# Fitting a nanobody to an AP2 domain-containing protein

How does a binder cover an oily patch that has charged residues all around it? This site on an AP2 domain-containing protein from the Bacteroidota/Chlorobiota group is mostly helical, with a strand and a loop alongside. Its aromatic and aliphatic side chains favor burial, while its charged groups need either water or a polar partner. Nothing here has been tested at the bench: structures and binding effects alike are a model's predictions.

Target sequence: MDEHPHPDAFEELPRHISYVPQGRGSGLQVRIWRGGETYQKFFALSRFASPDDCLFAARAWRDLTLSELPGPDAHREHAEGTRRKISEKMTRTGIRGLGFQVGKKGGKFRMYATVQWRDDEQNKSRMRSLHAHGIEGAANQLSRVLVDKIPAHADADPADLADRCATALRQLISRIYEAGSYPPSRHGHEEERYDVLARFVREHDDLPVDEDGILSGSG

Starting nanobody: QVQLVESGGGLVQAGGSLRLSCAASGSISSLYVRGWYRQAPGKQRELVAAIYSNGRTMYADSVKGRFTISRDNAKNTVYLQMNSLKPGDTAVYYCNLIDFSRGGSNTYWGQGTQVTVSS

Predicted structure:
Amino acid sequence: MDEHPHPDAFEELPRHISYVPQGRGSGLQVRIWRGGETYQKFFALSRFASPDDCLFAARAWRDLTLSELPGPDAHREHAEGTRRKISEKMTRTGIRGLGFQVGKKGGKFRMYATVQWRDDEQNKSRMRSLHAHGIEGAANQLSRVLVDKIPAHADADPADLADRCATALRQLISRIYEAGSYPPSRHGHEEERYDVLARFVREHDDLPVDEDGILSGSG
Amino acid sequence: QVQLVESGGGLVQAGGSLRLSCAASGSISSLYVRGWYRQAPGKQRELVAAIYSNGRTMYADSVKGRFTISRDNAKNTVYLQMNSLKPGDTAVYYCNLIDFSRGGSNTYWGQGTQVTVSS
């Protein structure tokens, strides 16, 4: 039931491009995260003669947008030179029940999204590694938990809530990255936590490169 | 509204050259892709070459090293220089524009120009 077929042309999509099977029509979502901002555009399949034409348009927009943005490493160098005020509020998602942390598990710091609730006087939680599931994957899974377990969300559309959760997580991570340090806590390790977050940000941004193997001789 | 007008097609012997032109009328935004597609009888349309608004170019593997896309911004025209033509290059060639304006993406096509390569 949860699996939606995709055109063969979308079997292996380039970075920053994902298939959206439903909602306002199926198509390709381009999403680029740089400098604390999200750059995005949707390419509906119905607007193109073929899936290949849709993919070409999405790639073209992605490549043009990336070419006008600084590279992923530029934010790390800039952030290290910046003095910014950081508060514990910078790790708040703004969505009831949804948490974020760079936490230690198995001796390593990793990025997590969490949901916490009480069930018959017991504290319960669900946690998703952003390294394992991505921001979108974690948001989709945890939004279902929020609807099921958090009374404030009981009547929410899970897809709409998932979009809100993903947006909140991206904005939160961006704010911390731009600030150049992880918010202080009683547990410390802000430098290590920031390094993990900054590496995550860099690994999810790309420079415009010859991914398609055809960009030749322009200059 | 944008109109695209191709010219420069024709009959040429294998090994010969042709230069296609595509003039655009109307306003084009600062963010776009212009390109050439071709369609042989009984085949699906395929991308041949593209030039991005930032000047980068892209070529199909089958034409790399033989075809060159270029543009003249003052004339609002893109060109396809086709060298070392082969009978397999015989097709109707269409120019294309994808305009990424703020209100959405608009795709425009020319009417096509025939290129025939004889052996």

Residues are numbered sequentially along each chain, not by an antibody scheme. At the start, the binder's Val33, Leu47, Met58 and Ile98 gather around target Phe56, while its Leu31, Tyr52, Asn54 and Phe100 meet target Leu64. Each candidate is made from the best design so far, the incumbent, and compared with it. Substitutions carry forward only when a candidate becomes the incumbent.

## L31A and F100T

Binder Leu31, in CDR1, rests on target Leu64. Binder Phe100, in CDR3, lies against target Lys41, Phe43, Ala60, Trp61 and Leu64. Can smaller residues do their jobs?

Result: Predicted affinity falls sharply. The model cannot place the binder reliably, plausibly because so much nonpolar surface is gone.

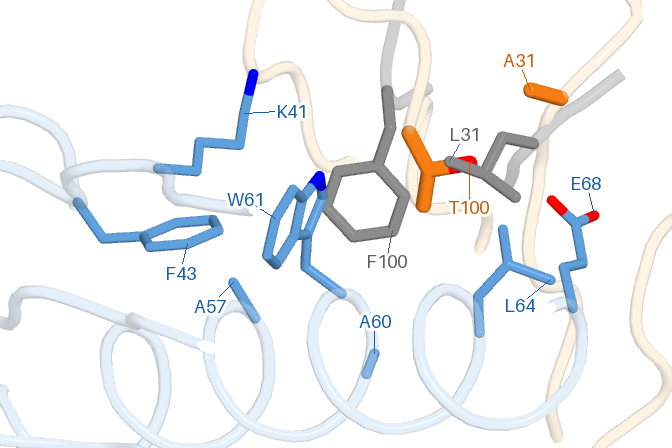
F100T and L31A near target Phe43, Trp61 and Leu64, with old side chains gray, new ones orange and target residues blue. In every panel, a dashed line is a polar contact in that particular model; the text goes by what most predictions agree on, which may be fewer bonds.

## S53R and Y59R

In the binder's CDR2, Ser53 grazes target Leu64 and Tyr59 has no lasting contact. What does arginine do at both positions?

Result: The pair is predicted to impair binding. No clear binding mode emerges, and the sparse original contacts do not explain why.

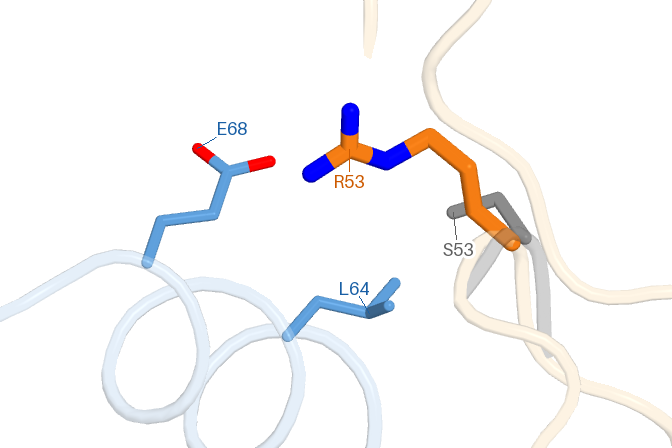
S53R, overlaid on the incumbent's pose, with target Leu64 and Glu68.

## R56N and F100W

Binder Arg56 has no regular partner, while Phe100 sits among target Phe43, Trp61 and their neighbors. How do a shorter polar residue and a larger ring fare?

Result: Predicted affinity drops steeply, and the binder's placement becomes uncertain. Tryptophan may be too bulky here, though its effect is not isolated.

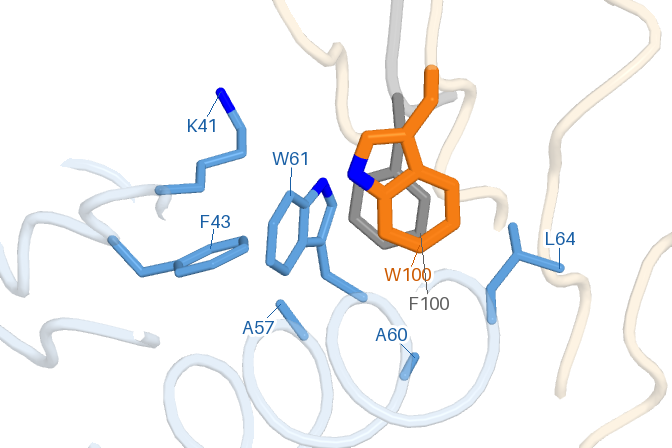
F100W with target Lys41, Phe43, Trp61 and Leu64.

## F100Y and T107V

This candidate adds a hydroxyl to the same ring beside target Phe43 and Trp61. It also swaps a hydroxyl for a methyl at binder Thr107, which has no stable contact. Do such small changes matter?

Result: Predicted affinity rises, making this the incumbent. Binder Tyr100 stays against target Phe43, Trp61 and Leu64 and hydrogen-bonds to the backbone of Ala57. Binder Val107 meets target Phe48. Elsewhere, binder Arg56 gains a salt bridge to target Asp63, and binder Ser105 a backbone hydrogen bond with target Arg47. A satisfied hydroxyl and extra nonpolar contact may both contribute.

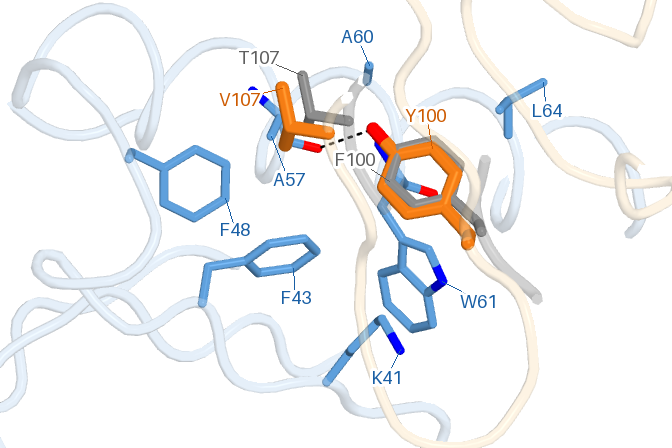
F100Y and T107V with target Phe43, Phe48, Ala57 and Trp61.

## L31A and S105K

Binder Leu31 still leans on target Leu64, and binder Ser105 now bonds with target Arg47. What if the first shrinks and the second becomes lysine?

Result: The change is predicted to impair binding severely, leaving no dependable picture of the complex. Lost packing could be responsible, as could a positive charge near target Arg47.

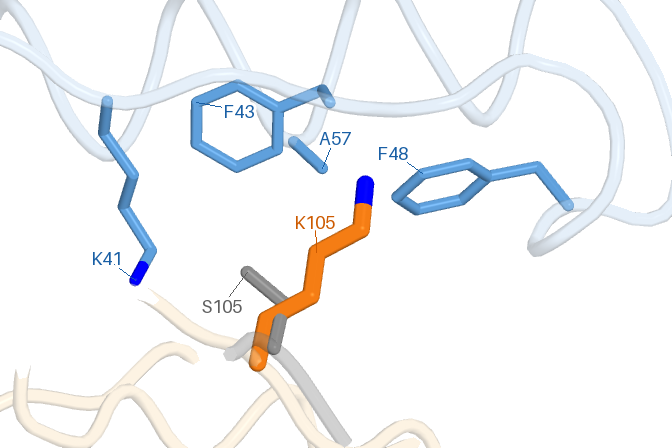
S105K, overlaid on the incumbent's pose, with target Lys41, Phe43, Phe48 and Ala57.

## L31V and Y100R

Binder Leu31 and Tyr100 share target Leu64, and the tyrosine also engages target Phe43, Trp61 and Ala57. Can valine and arginine stand in?

Result: Predicted affinity falls a long way, and the model settles on no convincing arrangement. Arginine probably pays to bury its charge among aromatic rings, while valine may lack leucine's reach.

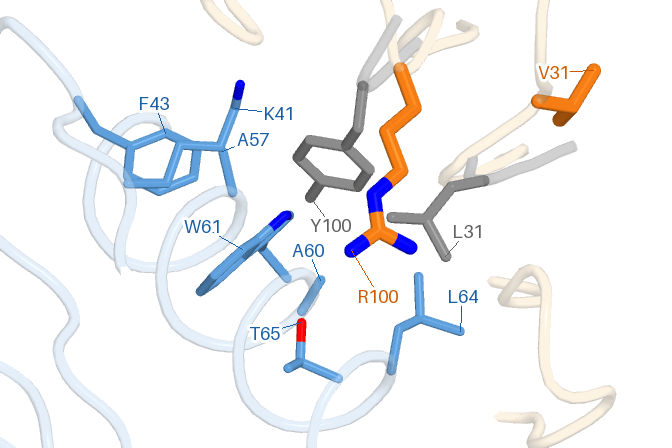
Y100R and L31V, overlaid on the incumbent's pose, with target Phe43, Trp61 and Leu64.

## Y52P and I98K

Binder Tyr52 covers target Ala60 and Leu64, and binder Ile98 covers target Phe56 and Ala57. How does this helical face receive proline and lysine?

Result: A large fall in predicted affinity follows, with no trustworthy pose. Proline removes a ring and may distort CDR2, while lysine brings charge to a nonpolar surface. Either could suffice.

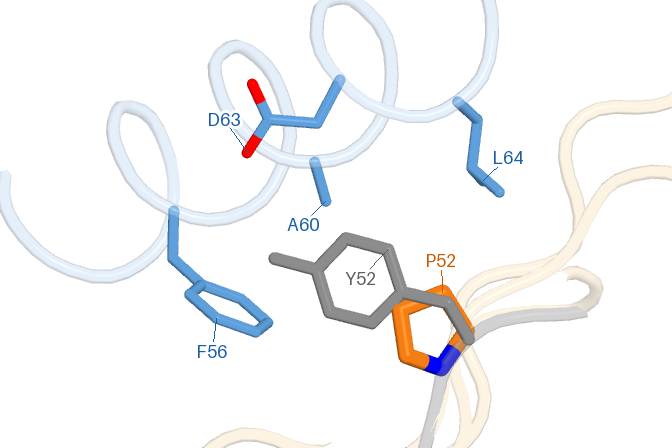
Y52P, overlaid on the incumbent's pose, with target Phe56, Ala60, Asp63 and Leu64.

## S30R and S101P

Binder Ser30 makes no consistent contact, and Ser101 only brushes target Lys41. What happens with a long cation at one and a rigid ring at the other?

Result: The pair is predicted to improve binding and is carried forward. Binder Arg30 forms a salt bridge with target Glu68, while binder Pro101 and Gly104 make backbone hydrogen bonds to target Lys41. Proline may hold CDR3 in a shape that presents its carbonyls to the lysine, although the new charge pair could matter as much.

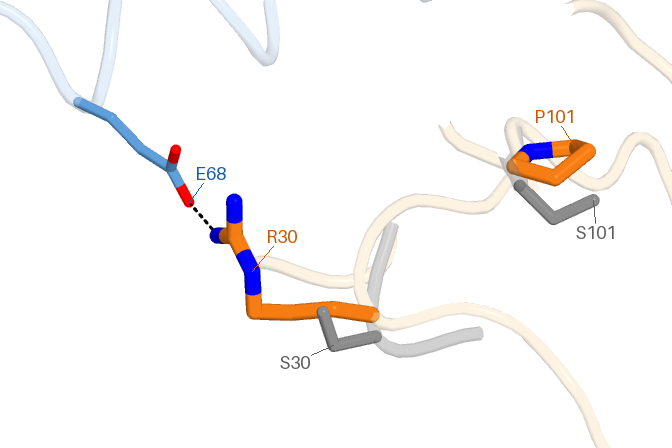
S101P and S30R with target Glu68, the previous binder overlaid on the new pose.

## R56K and G104N

Binder Arg56 pairs with target Asp63, and the backbone of binder Gly104 bonds to target Lys41. Are lysine and asparagine close enough replacements?

Result: Predicted affinity falls. Both interactions disappear, and binder Asn104 merely skims target Arg47, though binder Tyr100 gains contact with target Lys41. Positive charge alone apparently does not preserve the salt bridge, and the loop may need glycine's freedom.

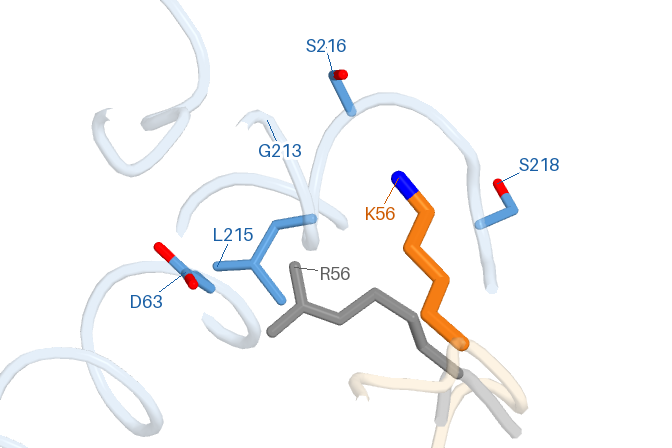
R56K with target Asp63, Gly213, Leu215, Ser216 and Ser218.

## Y52F and P101L

Binder Tyr52 lies on target Ala60 and Leu64, while binder Pro101 bonds through its backbone to target Lys41. What follows from removing the hydroxyl and exchanging proline for leucine?

Result: Predicted affinity declines greatly, and the complex is no longer well defined. CDR3 may lose its shape without proline, but a role for the hydroxyl cannot be excluded.

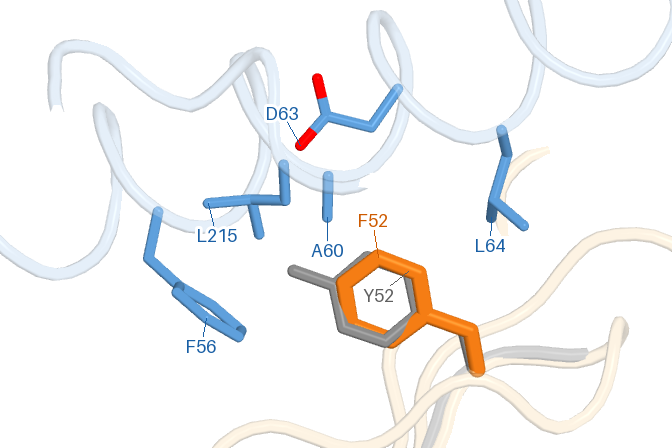
Y52F, overlaid on the incumbent's pose, with target Ala60, Asp63 and Leu64.

## N54M and V107W

Binder Asn54 touches target Leu64 and hydrogen-bonds to target Ser67. Binder Val107 sits against target Phe48. Would larger hydrophobic residues suit them?

Result: Together they are predicted to impair binding heavily, and the binder's position is unresolved. Methionine cannot reproduce the amide's hydrogen bonding, and tryptophan may crowd a space that fits valine.

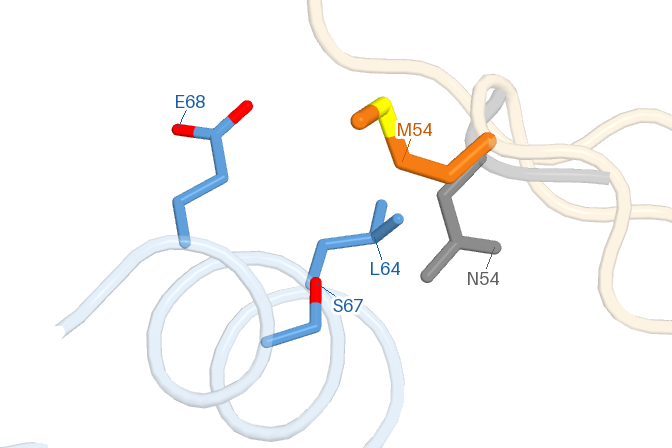
N54M, overlaid on the incumbent's pose, with target Leu64, Ser67 and Glu68.

## Y32A and Y52E

Binder Tyr32 has only glancing contact with target Leu64, whereas binder Tyr52 presses on target Ala60 and Leu64. Can alanine and glutamate replace these rings?

Result: Predicted affinity plunges, with no reliable docking. Glutamate likely suits this nonpolar spot poorly, especially near target Asp63, and Tyr32 may support the binder's own loops.

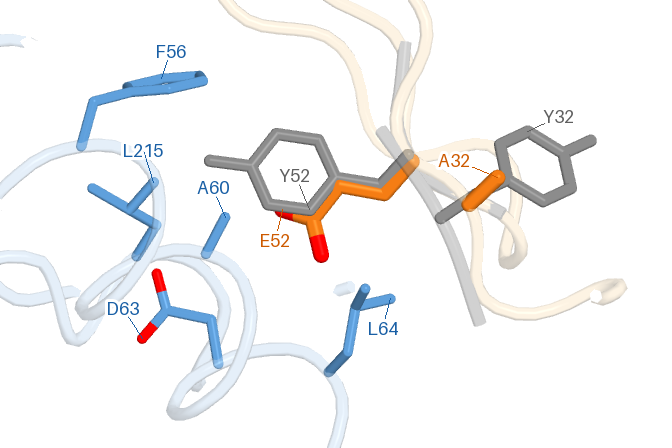
Y52E and Y32A, overlaid on the incumbent's pose, with target Ala60, Asp63 and Leu64.

## N54E and R56Q

Binder Asn54 engages target Leu64 and Ser67, and binder Arg56 pairs with target Asp63. What does a more negative CDR2 do?

Result: Predicted affinity falls markedly. The binder shifts, its Glu54 only grazes target Leu64 and Ser67, and its Gln56 finds no steady partner. Lost polar bonds and repulsion from the acidic helix are plausible causes.

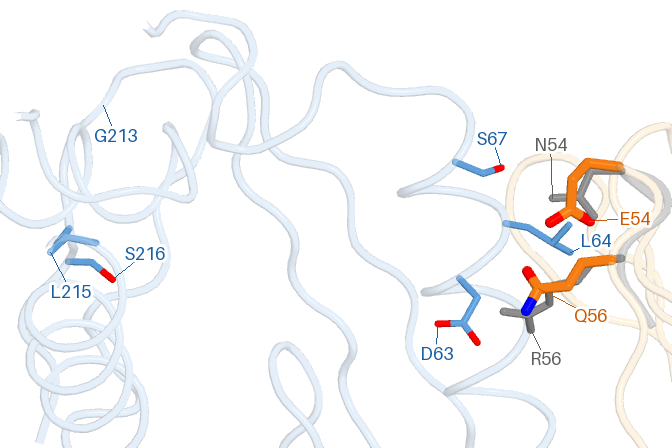
N54E and R56Q with target Asp63, Leu64 and Ser67.

## Y32Q and N106K

Binder Tyr32 and Asn106 lightly touch target Leu64 and Arg47, respectively. Are such marginal positions free to change?

Result: The substitutions are predicted to impair binding greatly. Binder Gln32 still brushes target Leu64, and binder Lys106 holds no contact. These small differences do not explain so large a loss.

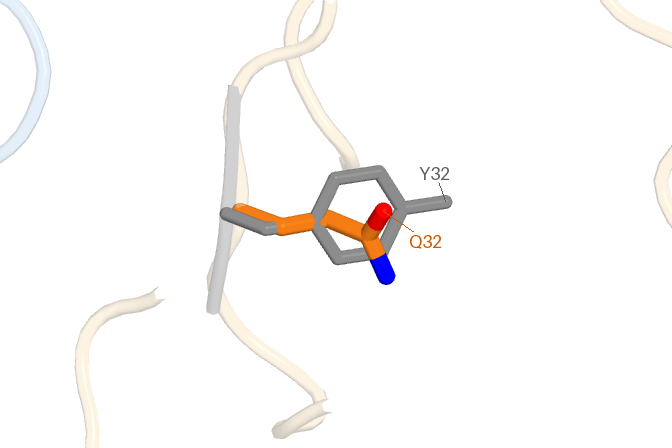
Y32Q, with no target residue close enough to draw.

## Y32H and I98T

Binder Tyr32 skims target Leu64, while binder Ile98 nestles against target Phe56 and Ala57. How do smaller, more polar residues compare?

Result: Predicted affinity ends far below the incumbent's. Binder His32 keeps the light contact, but Thr98 loses target Phe56 and scarcely reaches Ala57. Binder Tyr52 gains packing and a hydrogen bond with target Asp63, and binder Tyr100 meets target Lys41. Lost hydrophobic contact may outweigh these gains, though replacing Tyr32 could also cost something.

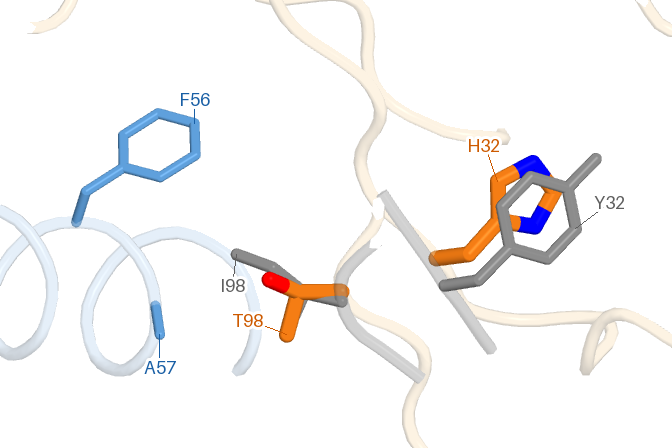
I98T and Y32H with target Phe56 and Ala57.

## S105V and N106E

In the incumbent, binder Ser105 touches target Phe43 and makes a backbone hydrogen bond with target Arg47, which binder Asn106 just brushes. What do valine and glutamate bring?

Result: Predicted affinity rises, and this candidate takes over as incumbent. Binder Val105 gives up the hydrogen bond but lies against target Phe43 and Phe48, and binder Tyr100 picks up target Lys41. Binder Glu106 has no fixed partner. Added aromatic coverage is the likeliest reason, although longer-range attraction to target Arg47 may contribute.

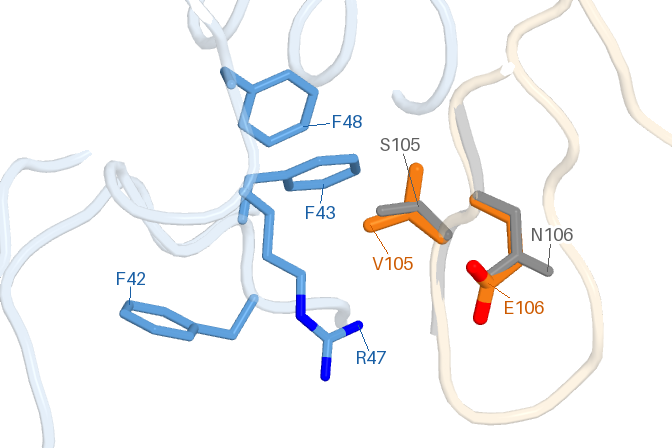
S105V and N106E with target Phe42, Phe43, Arg47 and Phe48.

## V33T and G104I

Binder Val33 sits on target Phe56, and binder Gly104 bonds to target Lys41. What comes of a hydroxyl at the first and a branched side chain at the second?

Result: The pair is predicted to impair binding substantially. Binder Thr33 still meets target Phe56, binder Ile104 rests on target Arg47, and the backbone bond to target Lys41 passes to binder Gly103. The contacts alone do not explain the loss, but a buried hydroxyl or a strained loop might.

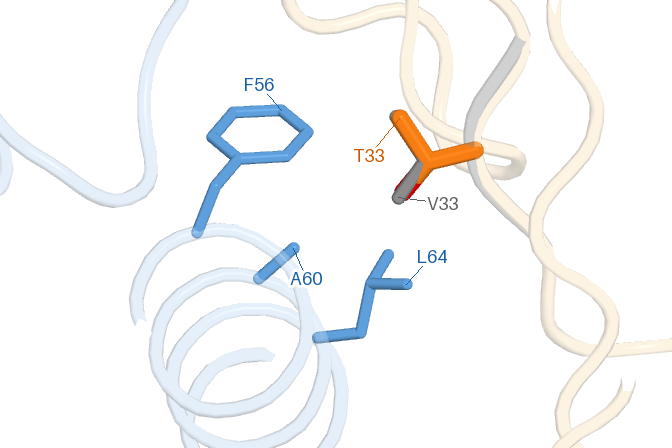
V33T with target Phe56, Ala60 and Leu64, the incumbent overlaid on the new pose.

## The final design

The best design carries S30R, F100Y, S101P, S105V, N106E and T107V. Its predicted affinity is far above the starting nanobody's, and its interface is modelled with confidence.

Final sequence: QVQLVESGGGLVQAGGSLRLSCAASGSISRLYVRGWYRQAPGKQRELVAAIYSNGRTMYADSVKGRFTISRDNAKNTVYLQMNSLKPGDTAVYYCNLIDYPRGGVEVYWGQGTQVTVSS

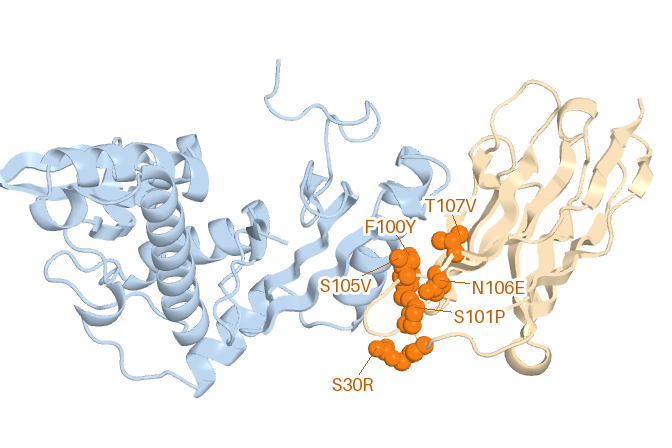
The final complex, with the target pale blue, the binder pale orange and side chains that differ from the start as orange spheres.

## What this target wants from a binder

The predictions favor a nonpolar center. Binder Val33, Leu47, Met58 and Ile98 cover target Phe56, while binder Leu31 and Tyr52 cover target Leu64. At binder position 100, tyrosine offers both a ring for target Phe43 and Trp61 and a hydroxyl for the backbone of target Ala57. Compact valines at binder positions 105 and 107 extend the coverage to target Phe48.

Around that center, they favor matched polar partners: binder Arg30 for target Glu68, binder Asn54 for target Ser67, and a CDR3 backbone with Pro101 and Gly104 for target Lys41. Binder Tyr32 and Arg56 also seem worth keeping, since every candidate replacing them fares worse, though neither is among the final design's firm contacts.

The predictions disfavor shrinking or charging the central hydrophobic residues, putting tryptophan at binder position 100 or 107, making CDR2 more acidic, and replacing binder Pro101 or Gly104. Because the substitutions all come in pairs, each single-position preference remains an inference.